# Substitutions in a nanobody against cyanobacterial PII

Our target was PII, a nitrogen regulatory protein from cyanobacteria. The site was a largely helical surface, mixing hydrophobic and charged side chains, with a loop alongside.

Here is the target sequence: MLQPVKKVEIIVSYLEVPAVLKILKKNSIRGYTVINNVSGSGEHGYSGDDLITNSYIMIICTDLEMAEKLSNAMQPLLKKLGGIFIITDAQWIAH

And here is the starting nanobody: QVQLQESGGGLEQPGGSLRLSCATSGVSRNILRLGWYRQAPGKQRELVATFLGLYYPDYADFVEGRFTISRDNAKNTVYLQMNGLRPEDTAVYYCHAEVFRARTGREYDYWGQGTQVTVSS

Predicted complex (target, then binder):
Amino acid sequence: MLQPVKKVEIIVSYLEVPAVLKILKKNSIRGYTVINNVSGSGEHGYSGDDLITNSYIMIICTDLEMAEKLSNAMQPLLKKLGGIFIITDAQWIAH
Amino acid sequence: QVQLQESGGGLEQPGGSLRLSCATSGVSRNILRLGWYRQAPGKQRELVATFLGLYYPDYADFVEGRFTISRDNAKNTVYLQMNGLRPEDTAVYYCHAEVFRARTGREYDYWGQGTQVTVSS
Repeated sequence: MLQPVKKVEIIVSYLEVPAVLKILKKNSIRGYTVINNVSGSGEHGYSGDDLITNSYIMIICTDLEMAEKLSNAMQPLLKKLGGIFIITDAQWIAH
Repeated sequence: QVQLQESGGGLEQPGGSLRLSCATSGVSRNILRLGWYRQAPGKQRELVATFLGLYYPDYADFVEGRFTISRDNAKNTVYLQMNGLRPEDTAVYYCHAEVFRARTGREYDYWGQGTQVTVSS
């Protein structure tokens, strides 16, 4: 059965993943997916060191309230360091 | 070579304050964690406070708002401001860094020699 959810996608430097994961834990978010070694183009991510890449983090939130709580918690980090945080509507297979 | 040098430990009264410093050298911008652990006699080394990445501070629950971690990136130094000291804060305090090395694709832990903090009863 398909159920509506919110998909949250975060892109930050690999070095900031520990901070993001701590924010998830503090907000009682237990499920997420991390893909490291992500390449891309933007104004952030590289400081002149080779091979420091970005990471992609995907979280499924059961409702908008949860996604907005996470957005508020992430905003200070994103303001200082840049990165991407987006919320999209999705459906997932409930089981 | 990575070196971490602590300073600022000493003897203090309950309720007093100390500021620990850790000068870092040989560490690039590839830091995953930078902060402080402590070890009391007969106990395991435990996290006190650390930066996750560049700016996000993480504190152990026992800190209860009494300690503040900060850093001066121009001086490559991380600080621990310790207020409201208690006898149970007596321990050796270690500076710790976790560094990612792109050449190996691995994380490496580095530790200072430690600085003694003693809070009298």

Every structure and binding outcome here came from computational prediction, with nothing measured. Residues are numbered sequentially along each chain, without an antibody numbering scheme. A script chose the substitutions, and each mutant was built from and compared with the best design so far, which I'll call the incumbent.

## R29K+N30D

R29K+N30D, applied to the starting nanobody, yielded a predicted binder about equivalent to it. In CDR1, lysine at position 29 grazed target L15 just as arginine had. N30 had rested against target I52, whereas aspartate only brushed I52 and L15. That packing seemed dispensable, and the starting design remained the incumbent.

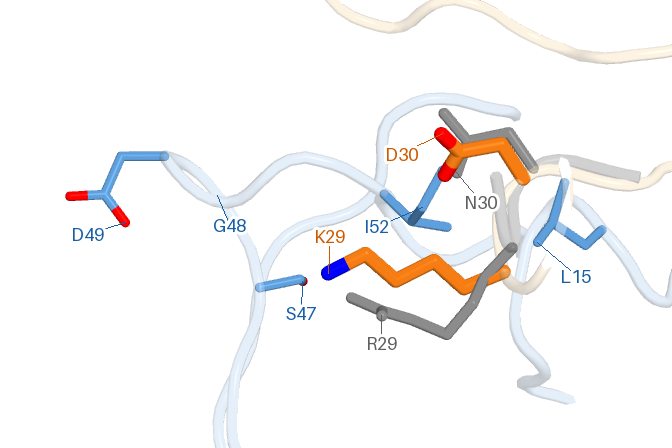
R29K+N30D near target L15, D49 and I52, with old side chains in gray, new ones in orange and target residues in blue. Only one of the repeated predictions is pictured each time, with dashes for its possible hydrogen bonds; a bond that most other predictions lack is treated as absent in the text.

## L32E

Predicted engagement of the target by the L32E mutant waned sharply. This CDR1 leucine had nestled against target Y14, L15 and P18; with glutamate, the nanobody could not be placed reliably. The likely reason was the cost of stripping water from a charge in a largely nonpolar patch.

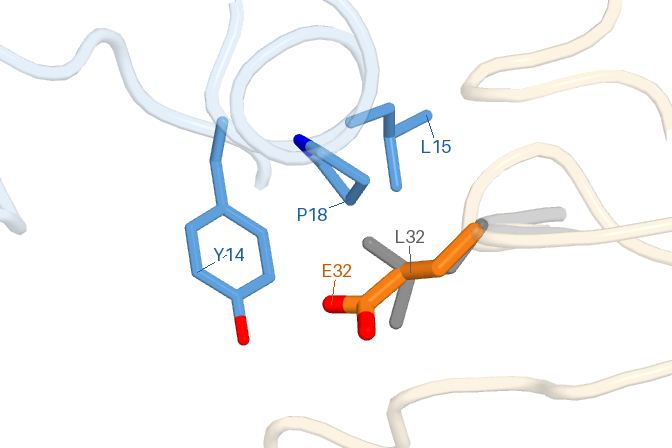
L32E laid onto the incumbent's pose, beside target Y14, L15 and P18.

## N30F

Set against the incumbent, N30F roughly matched it in the predictions and was not kept. Phenylalanine lay against target I52 as asparagine had, and binder L54 picked up a contact with target L81. Offering I52 a larger, greasier partner apparently bought nothing.

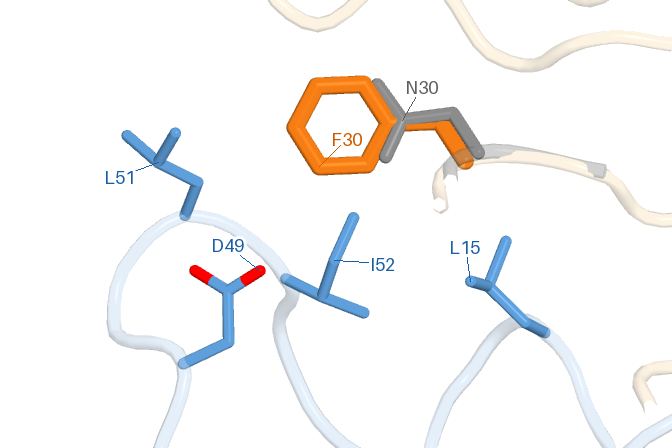
N30F with target L15, D49, L51 and I52.

## L52Y

L52Y, in CDR2, yielded a far looser predicted binder. The nanobody's L52 had sat on a target helix, against P18, A19 and K22, and the mutant had no dependable binding mode. Tyrosine's long, rigid ring may not have fitted a space that suited leucine.

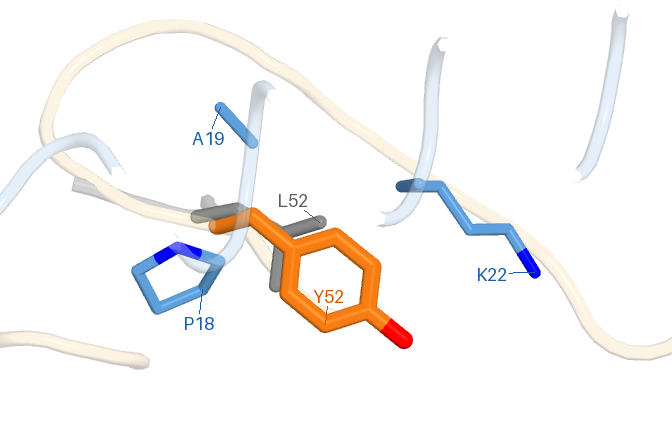
L52Y with target P18, A19 and K22.

## Y56G

Modelled engagement by the Y56G mutant fell steeply. The CDR2 tyrosine had covered target A19, K22 and I23, and without it no convincing complex emerged. Glycine removes the whole side chain and frees the backbone, so lost packing and a floppier loop could both have contributed.

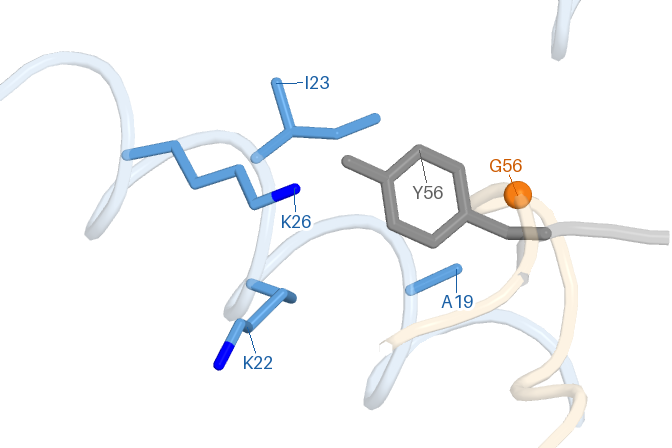
Y56G overlaid on the incumbent's pose, with target A19, K22, I23 and K26.

## L52F

In predicted standing, L52F fell far below the incumbent. Again, leucine's contacts with target P18, A19 and K22 gave way to an uncertain placement. Phenylalanine lacks tyrosine's hydroxyl, so the two mutants together pointed to the ring's size or shape as the problem. Being hydrophobic was apparently not enough.

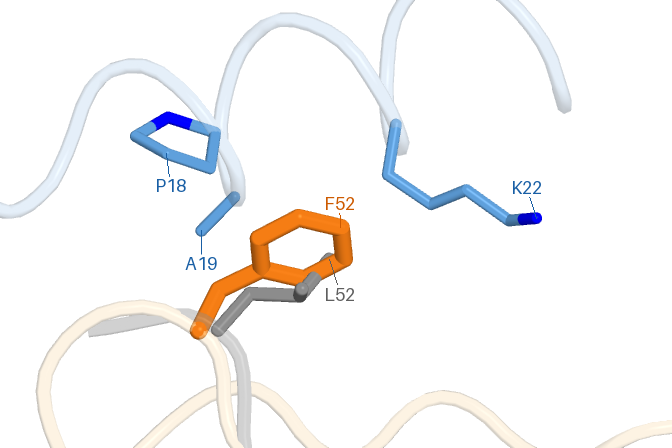
L52F laid onto the incumbent's pose, next to target P18, A19 and K22.

## I31M+G53L

Applying I31M+G53L gave a binder expected to be much looser. Binder I31 had only skimmed target L15, and G53 had skimmed L15 and E16; the mutant could not be positioned with confidence. Perhaps leucine crowded the helix or strained CDR2 where glycine had fitted, but I can't separate that from the methionine in CDR1.

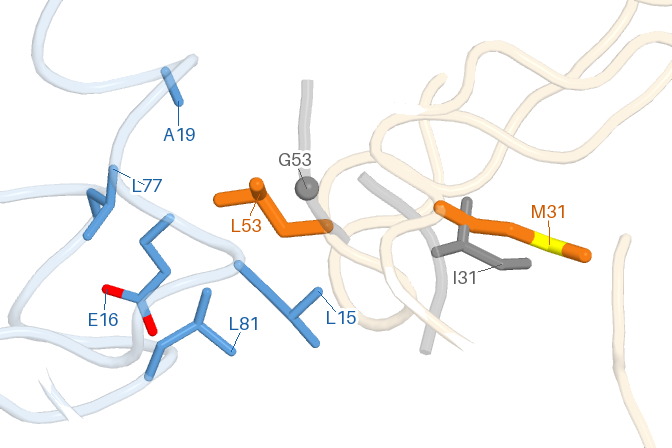
I31M+G53L with target L15, E16, A19, L77 and L81.

## D58E

Computed engagement by the D58E mutant dropped greatly. Yet glutamate, like the CDR2 aspartate before it, lay against target K22 and formed a salt bridge with it, and binder L54 gained contact with target L81. The contacts didn't explain this loss. The extra methylene might have made the bridge's geometry less favorable, but that is a guess.

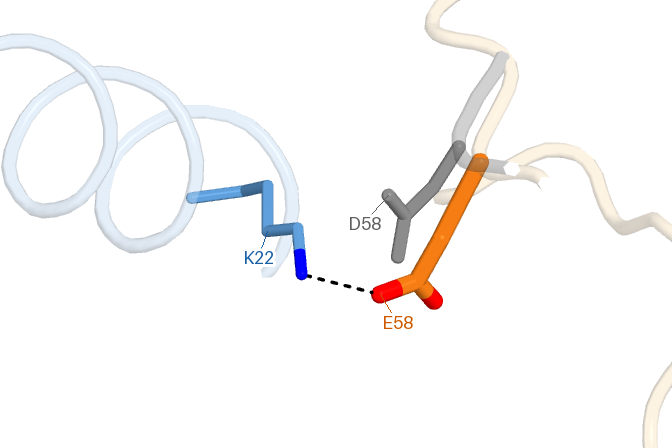
D58E beside target K22.

## R29L

R29L stood about level with the incumbent in predicted binding and was not carried forward. Arginine had grazed target L15, leucine found no lasting partner, and the nanobody shifted. Binder N30 left target I52, and binder L32 left L15 and P18. In exchange, binder I31 met I52, binder L54 met L15, and binder R33 hydrogen-bonded to the L15 backbone. Those gains plausibly offset the losses.

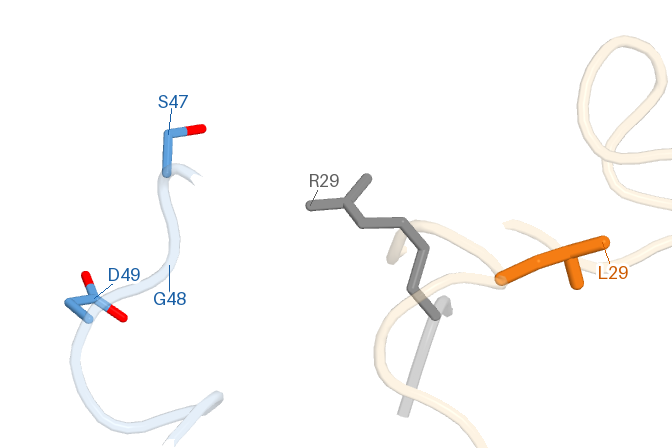
R29L near target S47, G48 and D49.

## G53P+Y55H+Y56F

G53P+Y55H+Y56F yielded a much weaker predicted binder, with no trustworthy placement. Within CDR2, G53 had brushed target L15 and E16, Y55 had leaned on K80 and L81, and Y56 on A19, K22 and I23. Proline restricts the backbone, histidine offers a smaller, more polar ring, and phenylalanine drops a hydroxyl. Any of these could have mattered.

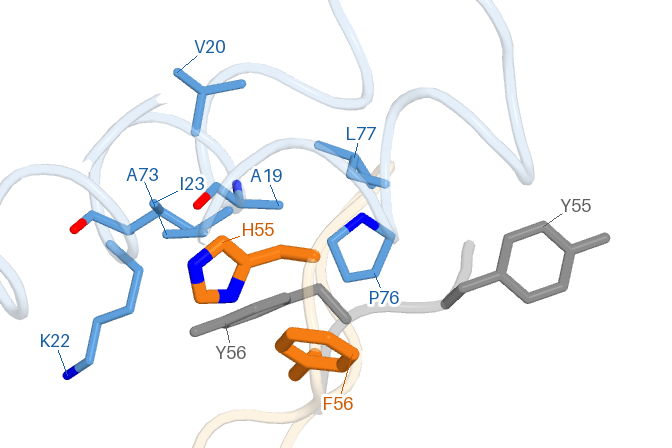
Y55H and Y56F superimposed on the incumbent's pose, with target A19, K22, I23, P76 and L77.

## E107N

Predicted engagement by the E107N mutant intensified, and it became the incumbent. In CDR3, asparagine preserved glutamate's hydrogen bond to target Y14, so a neutral partner may have served at a lower cost in shed water. Binder L54 also gained contact with target L81, but we saw that with N30F and D58E, and neither was an improvement.

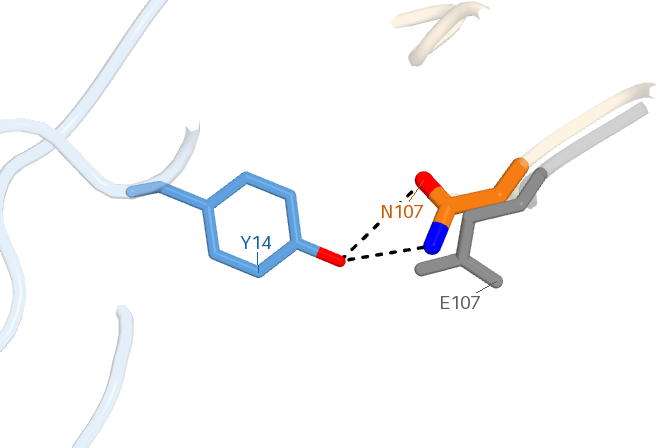
E107N beside target Y14.

## N30G+L54R

N30G+L54R outperformed the E107N incumbent in the predictions, and both substitutions were carried forward. Glycine gave up N30's packing against target I52, only grazing it and L15. In CDR2, arginine kept position 54's backbone hydrogen bond to target E16 but lost the contact with L81. A positive charge near E16 might have helped, though no salt bridge appeared, and neither substitution was tested alone.

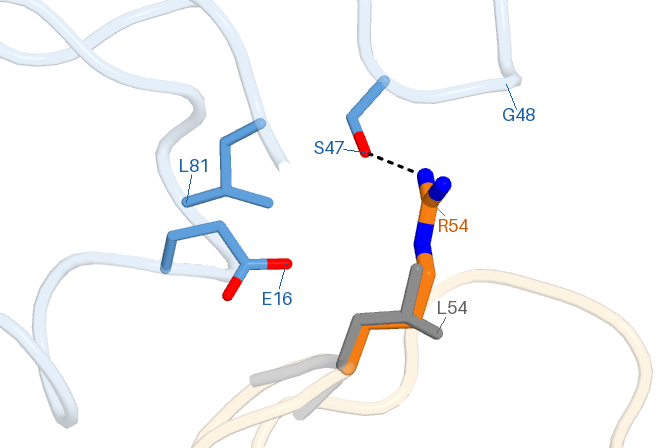
L54R with target E16, S47, G48 and L81.

## L52E+D58I

L52E+D58I, applied to this new incumbent, yielded a far looser modelled binder that could not be reliably placed. Glutamate put a charge where binder L52 had met target P18, A19 and K22, while isoleucine removed the carboxylate that had paired with K22. Either could have been costly, and having an acid at position 52 instead of 58 did not preserve the interface.

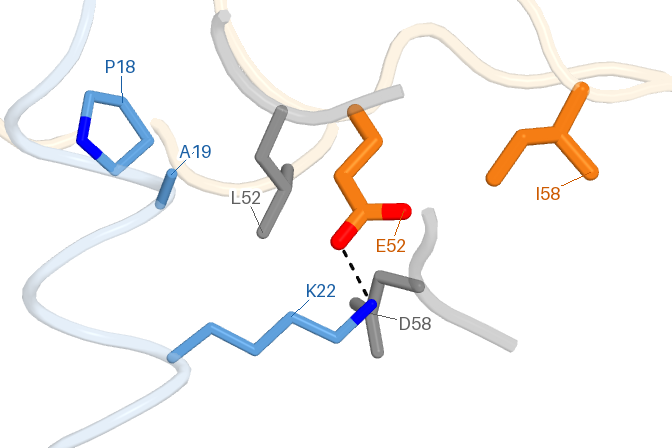
L52E+D58I with target P18, A19 and K22.

## V99I

Computed engagement by the V99I mutant persisted essentially unchanged, so the incumbent stayed. Neither side chain at this CDR3 position held a consistent contact with the target, which probably explained the tolerance. Binder A102 gained a contact with target D50, to no evident benefit.

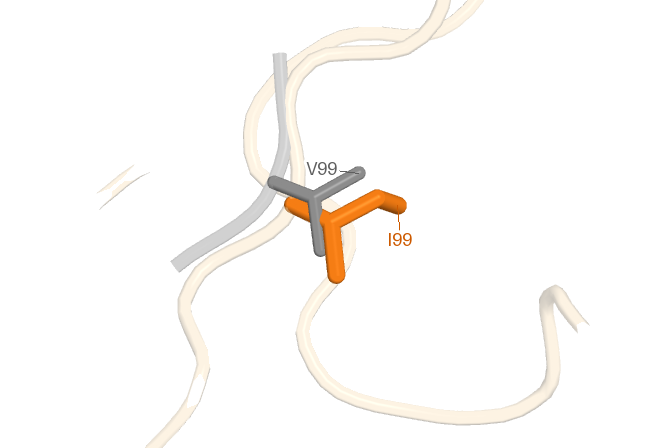
V99I, with no target residue near enough to draw.

## R33S+D58G

R33S+D58G underperformed the incumbent by a wide predicted margin. In CDR1, R33 had rested on target P18, while binder D58 had bridged to target K22; the mutant's placement was uncertain. This fitted a need for aspartate at position 58, although shortening R33 could also have hurt.

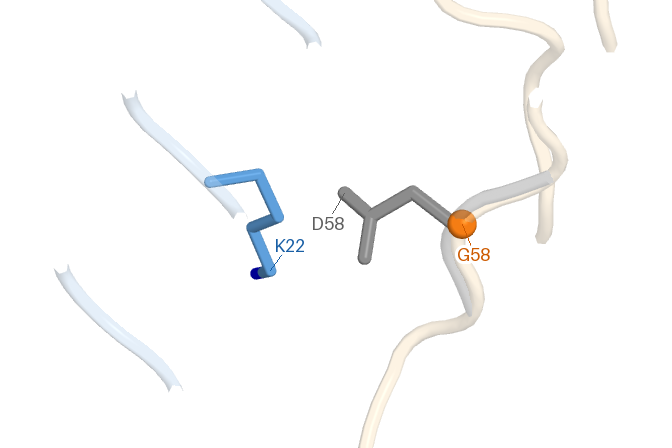
D58G laid onto the incumbent's pose, beside target K22.

## P57I+R101N+R106K

P57I+R101N+R106K yielded a tighter predicted binder, which became the incumbent. None of these positions held a steady contact with the target before or after, so the contacts offered no explanation. Replacing the proline between Y56 and D58 might have relaxed CDR2, or the CDR3 substitutions might have acted through charge or loop shape. The credit belonged to the set.

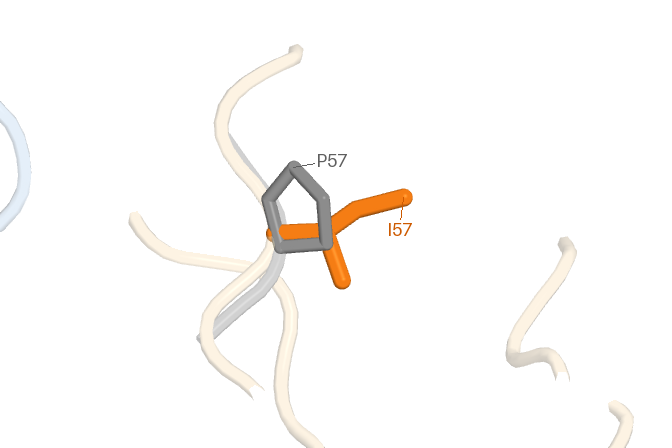
P57I, with no target residue close enough to appear.

## L32Y+G53A+Y55W

Predicted engagement by the L32Y+G53A+Y55W mutant waned severely, leaving no well-defined complex. Binder L32 had fitted against target Y14, L15 and P18, G53 had skimmed L15 and E16, and Y55 had lain on K80 and L81. Every substitution added bulk, so crowding was a reasonable suspect, though I can't assign it to one position.

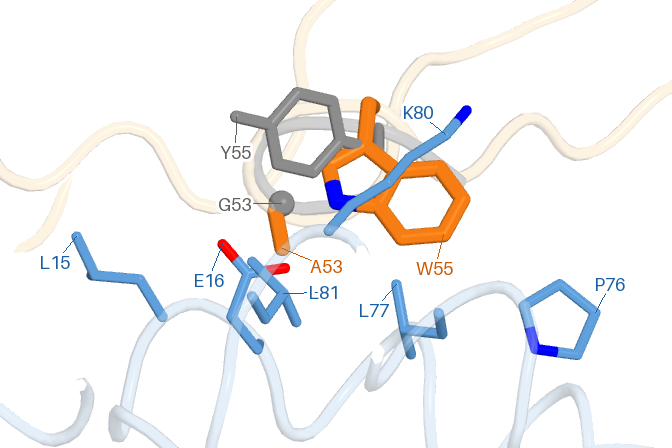
G53A and Y55W overlaid on the incumbent's pose, with target L15, E16, K80 and L81.

## N30G+L54R+P57I+R101N+R106K+E107N

The best design overall combined E107N, N30G+L54R and P57I+R101N+R106K. It was predicted to bind far better than the starting nanobody, and its interface was modelled with confidence.

Here is its sequence: QVQLQESGGGLEQPGGSLRLSCATSGVSRGILRLGWYRQAPGKQRELVATFLGRYYIDYADFVEGRFTISRDNAKNTVYLQMNGLRPEDTAVYYCHAEVFNARTGKNYDYWGQGTQVTVSS

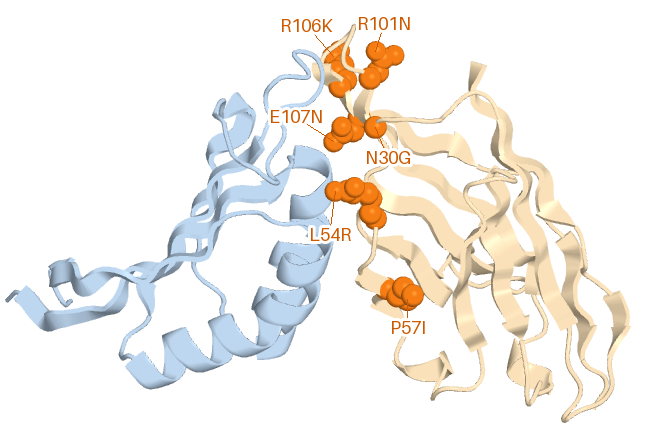
The whole final complex, with the target in pale blue, the binder in pale orange and side chains that differ from the start as orange spheres.

So what did this target want from a binder? The predictions favored leucines at binder positions 32 and 52, lying on the target stretch from Y14 to K22. Beside them, binder Y56 covered target A19, K22 and I23, and binder D58 paired with K22, a job for which even glutamate was a poor replacement. Binder Y55, against target K80 and L81, and G53 were also retained, although they were only ever changed in combinations.

Around that core, the predictions favored a neutral asparagine over glutamate at position 107, hydrogen-bonded to target Y14. In the final model, binder F100 lay against target Y14 and I52, binder A102 met target L51, binder R54 kept the backbone hydrogen bond to target E16, and binder R29 formed a salt bridge with target D49. Binder positions 29, 30 and 99 tolerated the changes tried.

The predictions disfavored an acid at binder position 32, aromatic rings at 52, glycine at 56, and every mutant that replaced G53 or D58. They favored keeping the side chains of that core intact and varying the positions around it.